# Design review: a minibinder against Thalassobaculum glutathione S-transferase

Target, glutathione S-transferase from Thalassobaculum: MSARPILYERAGADGLCPSPVCWRTRIALALKGVEAERRPMRFADVEQLAATTGSRTVPVLAVDGRMIVDSNAIAAHLDTMAPSGPQLMAGDAATVGADLERELGARIGPLVGADFLRRLLPEDRDYFKQSREARYGRSFEELETLRAGLELDLAFSLGRLEPQLEANRYLGGDEIAWPDIVVYSYVAWIAFASPRSMPELVNPVRTWFERHDAEWRAICLEPAIPGAPDAEPAP

Starting binder: MNEEFVELYKEGVEAAFAGKSAQDIVNELKKELTPEEYEEFLDEHFKGNIMREYLKTLDESNELRIEFKERNYLDGDDYDFDW

Predicted starting complex, target first:
Amino acid sequence: MSARPILYERAGADGLCPSPVCWRTRIALALKGVEAERRPMRFADVEQLAATTGSRTVPVLAVDGRMIVDSNAIAAHLDTMAPSGPQLMAGDAATVGADLERELGARIGPLVGADFLRRLLPEDRDYFKQSREARYGRSFEELETLRAGLELDLAFSLGRLEPQLEANRYLGGDEIAWPDIVVYSYVAWIAFASPRSMPELVNPVRTWFERHDAEWRAICLEPAIPGAPDAEPAP
Amino acid sequence: MNEEFVELYKEGVEAAFAGKSAQDIVNELKKELTPEEYEEFLDEHFKGNIMREYLKTLDESNELRIEFKERNYLDGDDYDFDW
Repeated sequence: MSARPILYERAGADGLCPSPVCWRTRIALALKGVEAERRPMRFADVEQLAATTGSRTVPVLAVDGRMIVDSNAIAAHLDTMAPSGPQLMAGDAATVGADLERELGARIGPLVGADFLRRLLPEDRDYFKQSREARYGRSFEELETLRAGLELDLAFSLGRLEPQLEANRYLGGDEIAWPDIVVYSYVAWIAFASPRSMPELVNPVRTWFERHDAEWRAICLEPAIPGAPDAEPAP
Repeated sequence: MNEEFVELYKEGVEAAFAGKSAQDIVNELKKELTPEEYEEFLDEHFKGNIMREYLKTLDESNELRIEFKERNYLDGDDYDFDW
């Protein structure tokens, strides 16, 4: 029997994975019926992560003696490894997913970053704050003054999903695909990171989101290490 | 660039900072535009074209102009990828 795959993912507060990028891989594994042992890694663990996997970022999937780095590459590998079921990366799915990730990330990151810090382990908060403030060119405090504009721009970006979802059941068309996973993970992340920042979803986006949320929210929010903290608290 | 799009965006931004919800602004915009025009507006917004034209109307020291100019939301490639 082959060794069980290992998913290296971001460690967060309360035993939860806080990364919407790692959530994509959790969802892809579930869609493919592939179980993986989860290995939470702090930002502070970067040197150990690199030594173990060859990557300084997560997610990384260790499977069949290989380290597959980055959520896109993992999804493509899963299509090959488990070819039954939906082909996540068929056609232009990777390109569409990347464009939507860039657009939504530009709206969501600045909006939720300050509130999100509490979802990280305390030792990772200063690093994350400094990294993101440098990227955005503004302190989280300054971004708060721009909240109304950021919320409006996010609403416009969500509006761009409407023609595709009016015509099709999925962002991938007739079948579920990578863009559905990417966009769901980012929108669900708003509710996780910053509930006050969650936009009003309207149809057809609302129905599409709620359909996936009914199944995928629990996958994203499952503790990284099985077992309730009440029953077996971490040392 | 459609000058109407820039004016509608400006009105939307002003309404947002005055406390109007983002979805109410979107709903009003949809009443002003045909479905085809609305789709074009969103595409021009995605490309950053409306934002760049609007920002030219603001004082160089304006906080909103500085933020949008320096960030150029859709020209960048480095959003939240290092997990």

Nothing here was measured experimentally; all structures and binding effects are computational predictions.

## Step 1: Y9W+D77P

Y9W+D77P left the binder's predicted hold far looser than that of the parent sequence, here the starting design. In helix 1, Y9 had hydrogen-bonded to target D153 and rested against F156; tryptophan, lacking the hydroxyl, met target G149 instead. Loop residue 77 lost its slight contact with target R102, and the binder shifted. Losing the tyrosine contacts was a plausible cause, though the proline may have contributed. Neither substitution was kept.

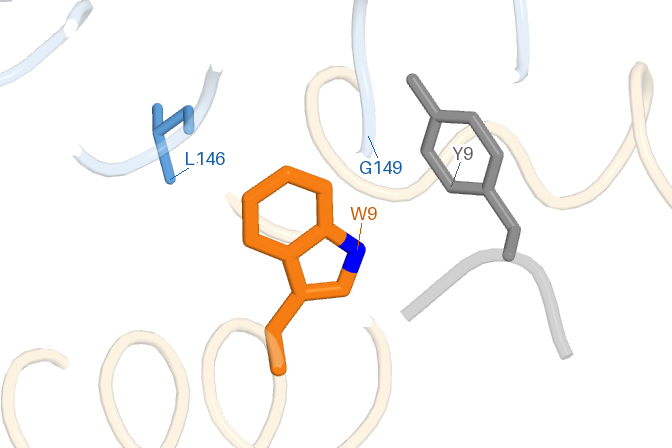
Y9W near target L146 and G149, with the old binder laid onto the new pose, the old side chain gray, the new one orange and target residues blue. Dashes in these pictures mark polar contacts in a single prediction; the text goes by what most predictions agree on, which may be fewer bonds.

## Step 2: V26F+E67I

The binder bearing V26F+E67I was predicted to stick far worse than the parent sequence and was dropped. In helix 2, phenylalanine kept valine's contact with target F156 and also reached G159 and E162. In helix 5, isoleucine still lay against target R138 and L146 but could not form glutamate's salt bridge to R138. Binder L42 also lost target F156, so either crowding or the missing charge could have been responsible.

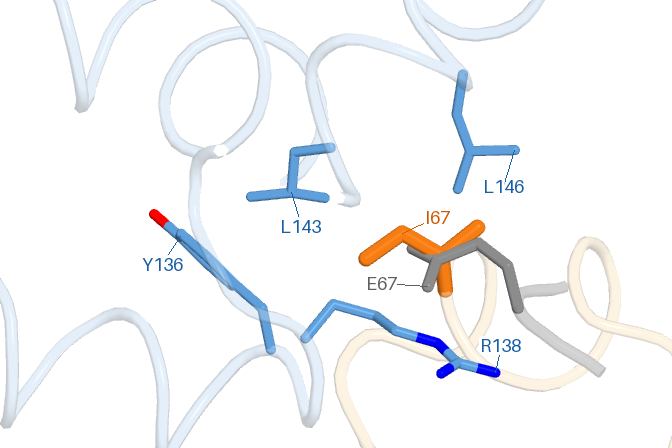
E67I among target Y136, R138, L143 and L146.

## Step 3: F41Y

Variant F41Y was computed to lower affinity sharply and was discarded. F41, in helix 3, had leaned on target F156, whereas the variant could not be placed reliably. The added hydroxyl may have been costly to bury in a nonpolar patch, but no new contacts were available to check this.

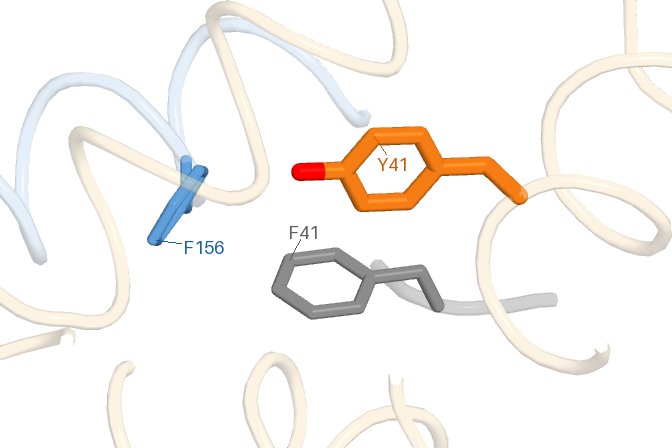
F41Y beside target F156, with the variant laid onto the earlier pose.

## Step 4: L64Y

Grafting L64Y onto the parent sequence greatly loosened its modelled grip, so leucine stayed. L64, in helix 5, had only grazed target L146, and tyrosine found no lasting contact. The binder shifted, taking its A16 off target A148 and its F17 off target L146 and G149. This suggested that the larger ring disturbed the fit indirectly.

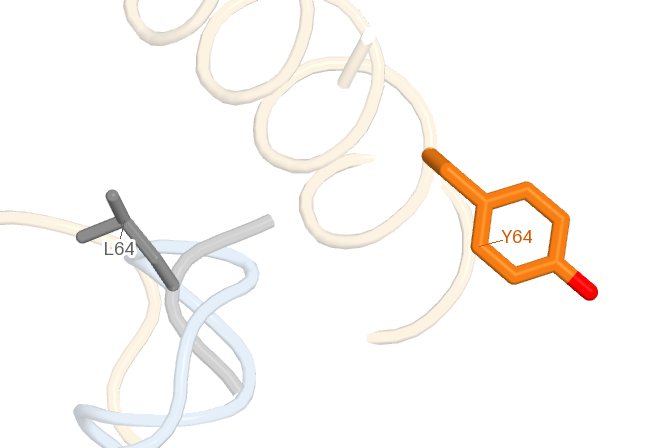
L64Y, with the old binder laid onto the new pose and no target residue near enough to draw.

## Step 5: R71D+L74E

With R71D+L74E, the predicted complex seemed much more loosely bound, and the pair was dropped. In helix 5, R71 had rested on target Y136 and hydrogen-bonded to its backbone, while L74 had brushed target R107. No dependable binding arrangement emerged for the variant. Aspartate cannot replace arginine as a hydrogen-bond donor, which may have mattered, but the substitutions were not tested separately.

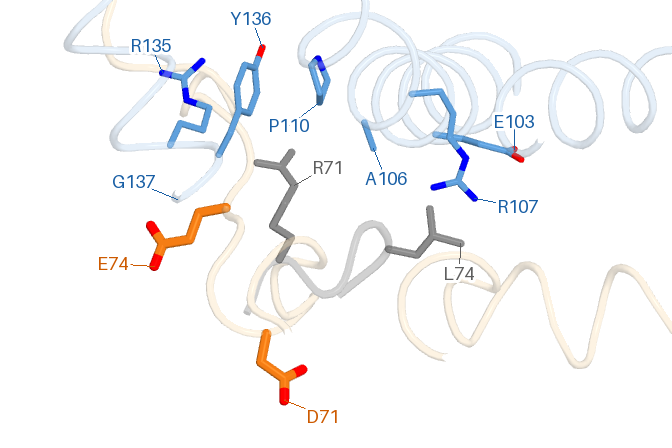
R71D+L74E near target R107, R135 and Y136, with the variant laid onto the earlier pose.

## Step 6: Y9E+A22K

For Y9E+A22K, the prediction was a far looser binder than the parent sequence, which remained unchanged. Y9 had engaged target D153 and F156, and A22, in helix 2, had sat against target L152. The variant's placement was uncertain. Repulsion between glutamate and target D153, or a long lysine in a small nonpolar site, could each have contributed.

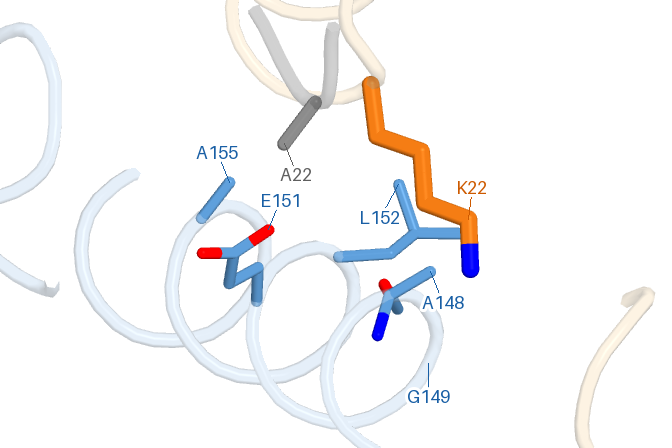
A22K near target E151, L152 and A155, with the variant laid onto the earlier pose.

## Step 7: F46Y

F46Y left the predicted hold tighter than that of the parent sequence and was carried forward. This helix 3 ring lay against target E103 and R160 both before and after. Elsewhere, binder E63 gained a backbone hydrogen bond with target R138, while binder D43 and E67 lost their salt bridges to target R160 and R138, respectively. A hydroxyl may suit the ring's charged neighbours, but the contacts did not clearly explain the gain.

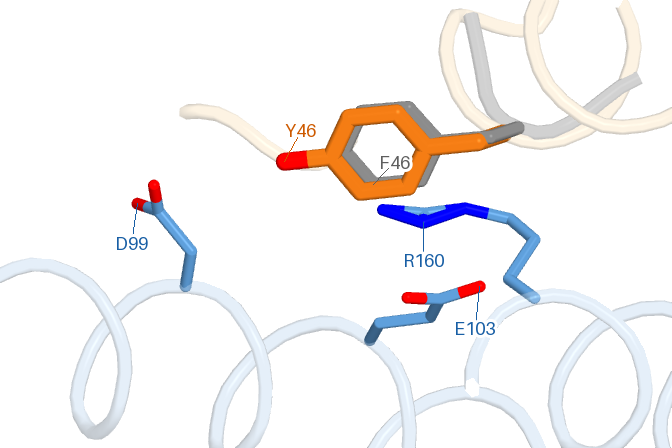
F46Y beside target D99, E103 and R160.

## Step 8: Y79F+F81G

The binder bearing Y79F+F81G was expected to stick about as well as the parent sequence, which now included F46Y. In the terminal loop, residue 79 kept its contact with target R135 and added G105. Residue 81 exchanged a glancing contact with target R135 for one with T57. Neither the hydroxyl at 79 nor the ring at 81 appeared essential, and the pair was not adopted.

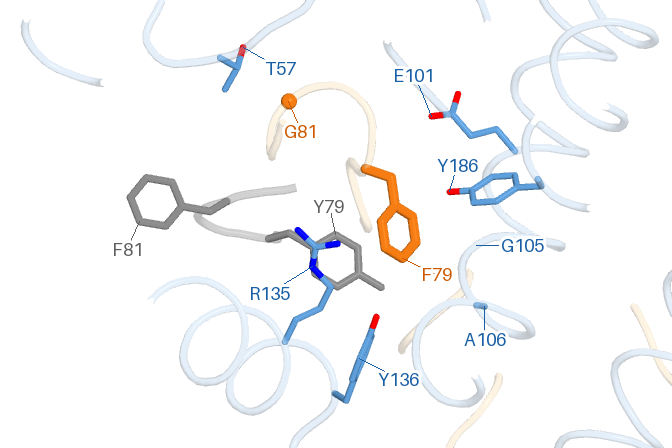
Y79F+F81G near target T57, G105 and R135, with the old binder laid onto the new pose.

## Step 9: Y79F

Variant Y79F, on its own, was computed to roughly preserve affinity. The loop ring moved from target R135 to A106 and Y136, again suggesting that its hydroxyl added little. The parent sequence kept tyrosine.

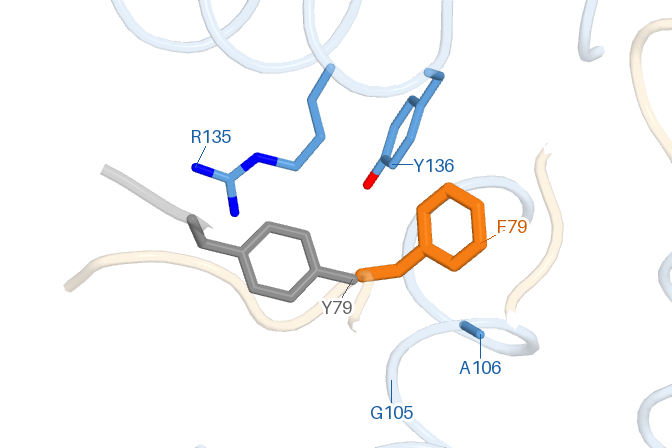
Y79F near target A106, R135 and Y136, with the old binder laid onto the new pose.

## Step 10: L42E

Grafting L42E onto the parent sequence left its modelled grip essentially unchanged, and it was not retained. In helix 3, leucine had touched target F156, G159 and R160; glutamate kept only R160. Proximity to that positive charge may have offset the lost packing, although no salt bridge appeared.

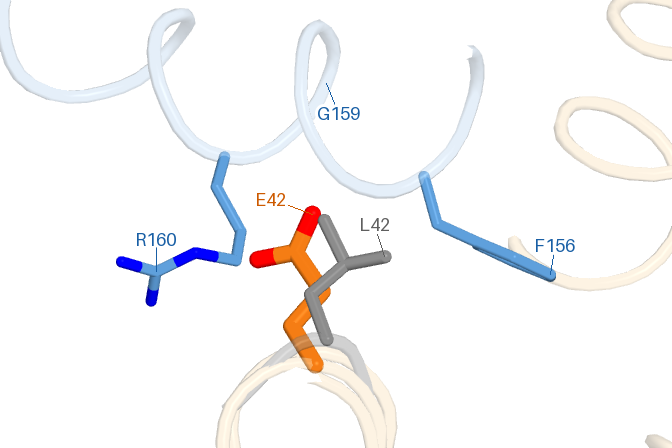
L42E beside target F156, G159 and R160.

## Step 11: E67H

With E67H, the predicted complex seemed about as tightly bound, so the parent sequence stood. E67 had no persistent target contact in this parent, whereas histidine reached target L146 and made a backbone hydrogen bond with R138. The binder shifted and its E63 lost a backbone hydrogen bond with target R138, so gains and losses may have cancelled.

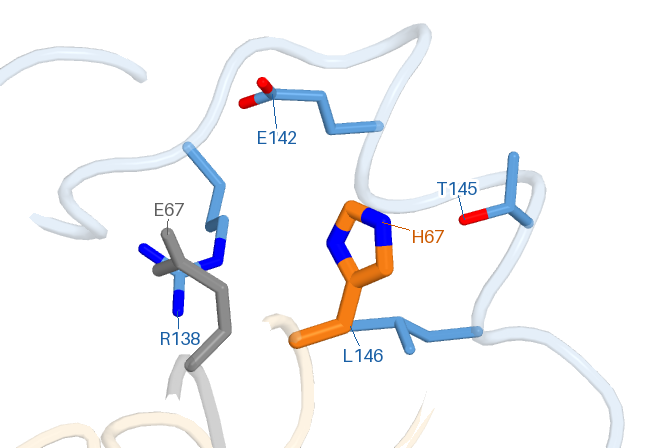
E67H near target R138 and L146, with the old binder laid onto the new pose.

## Step 12: L29I

For L29I, the prediction was a binder on par with the parent sequence, and leucine stayed. Both side chains reached from helix 2 to target F156, suggesting that this nonpolar contact tolerated different branching.

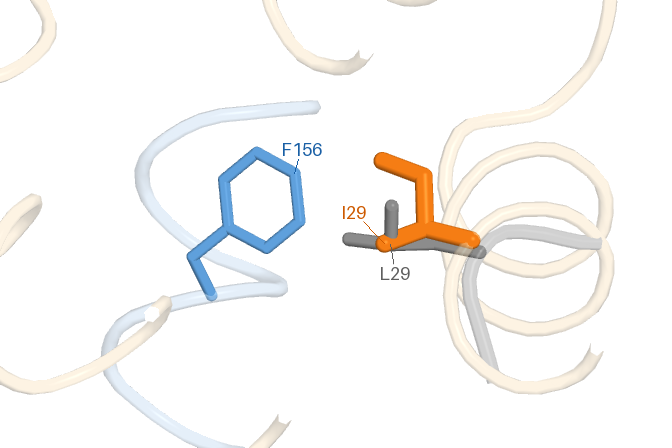
L29I beside target F156.

## Step 13: Y9R+F81W

Y9R+F81W left the predicted hold far looser than that of the parent sequence and was discarded. It replaced the tyrosine that engaged target D153 and F156, and enlarged a loop ring that had only skimmed target R135. The variant had no trustworthy placement. Arginine's charge could complement target D153 but may not make up for tyrosine's shape; an effect of the tryptophan could not be excluded.

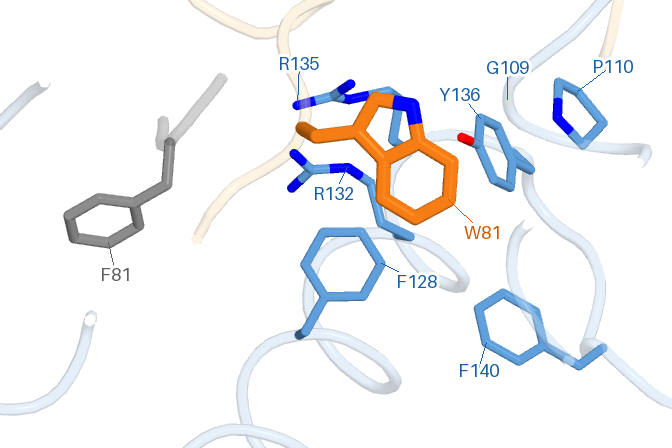
F81W near target F128, R132, R135 and Y136, with the variant laid onto the earlier pose.

## Step 14: L42W

The binder bearing L42W was predicted to stick far worse than the parent sequence and was dropped. Tryptophan kept target F156 and R160 and exchanged G159 for S157, but the binder shifted and its H45 lost packing against target D153. Since glutamate had been tolerated here, excess bulk seemed a likelier cause than the loss of leucine.

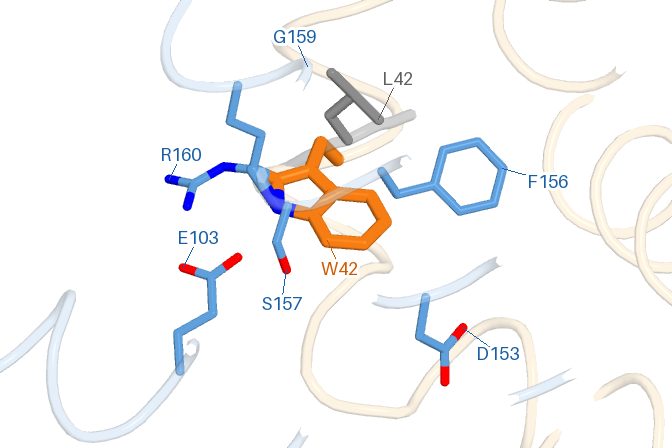
L42W near target D153, F156, S157 and R160.

## Step 15: E39Q+R65I

Variant E39Q+R65I was computed to enhance affinity and became the parent sequence. In helix 3, residue 39 shed its charge but still touched target P163. In helix 5, R65 had made no stable contact, whereas isoleucine settled against target L146. Binder L64 and F68 gained target E142 and P110, respectively, and binder E67 regained its salt bridge to target R138. Binder E63 lost its bond with target R138, and binder D82 its salt bridge to target R135. Better seating of helix 5 was a plausible explanation, but neither substitution was tested alone.

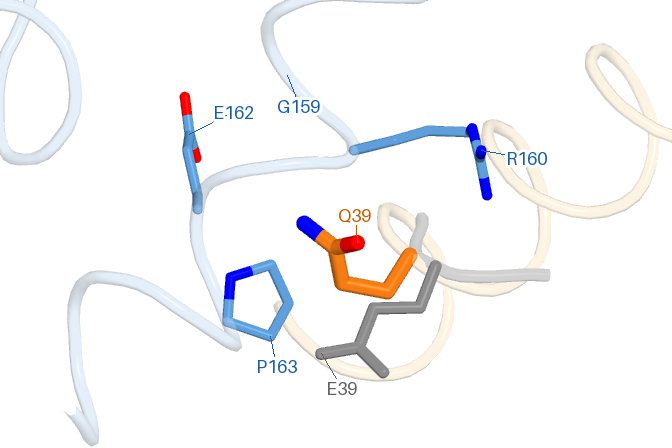
E39Q near target R160, E162 and P163.

## The resulting design

The best design carried E39Q+F46Y+R65I and was predicted to bind far better than the start, with a confidently modelled interface.

Final binder: MNEEFVELYKEGVEAAFAGKSAQDIVNELKKELTPEEYQEFLDEHYKGNIMREYLKTLDESNELIIEFKERNYLDGDDYDFDW

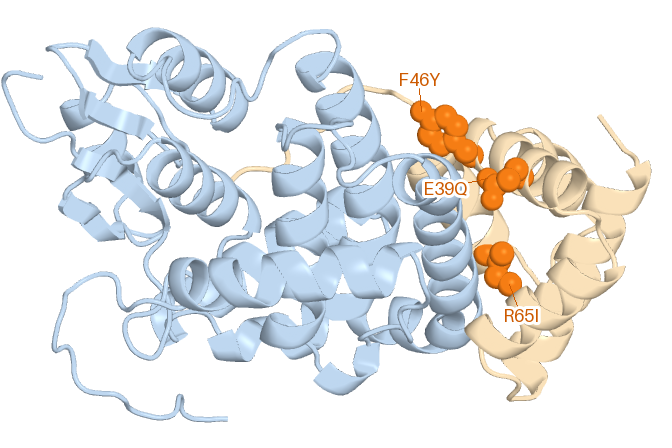
The whole final complex, with the target pale blue, the binder pale orange and the side chains of E39Q+F46Y+R65I as orange spheres.

## What this target wants from a binder

The predictions favored nonpolar side chains around target F156, supplied by binder V26, L29 and F41, with binder Y9 and H45 adding rings that hydrogen-bonded to target D153. Position 29 accepted isoleucine, position 42 accepted leucine or glutamate, and position 46 preferred tyrosine to phenylalanine beside target E103 and R160. Neutral Q39 and nonpolar I65 were favored as a pair.

In the final model, binder F17, L64, I65 and F68 covered target L146, while acidic E67 and D82 paired with target R138 and R132. Binder W83 occupied a largely nonpolar pocket including target F43, F116, F128 and W189, though its importance was never tested.

The predictions disfavored a hydroxyl on F41, tryptophan at 42 and tyrosine at 64. Every variant replacing Y9, V26, A22 or R71 also fared far worse, but each carried another substitution, so the case for preserving those residues individually was less certain.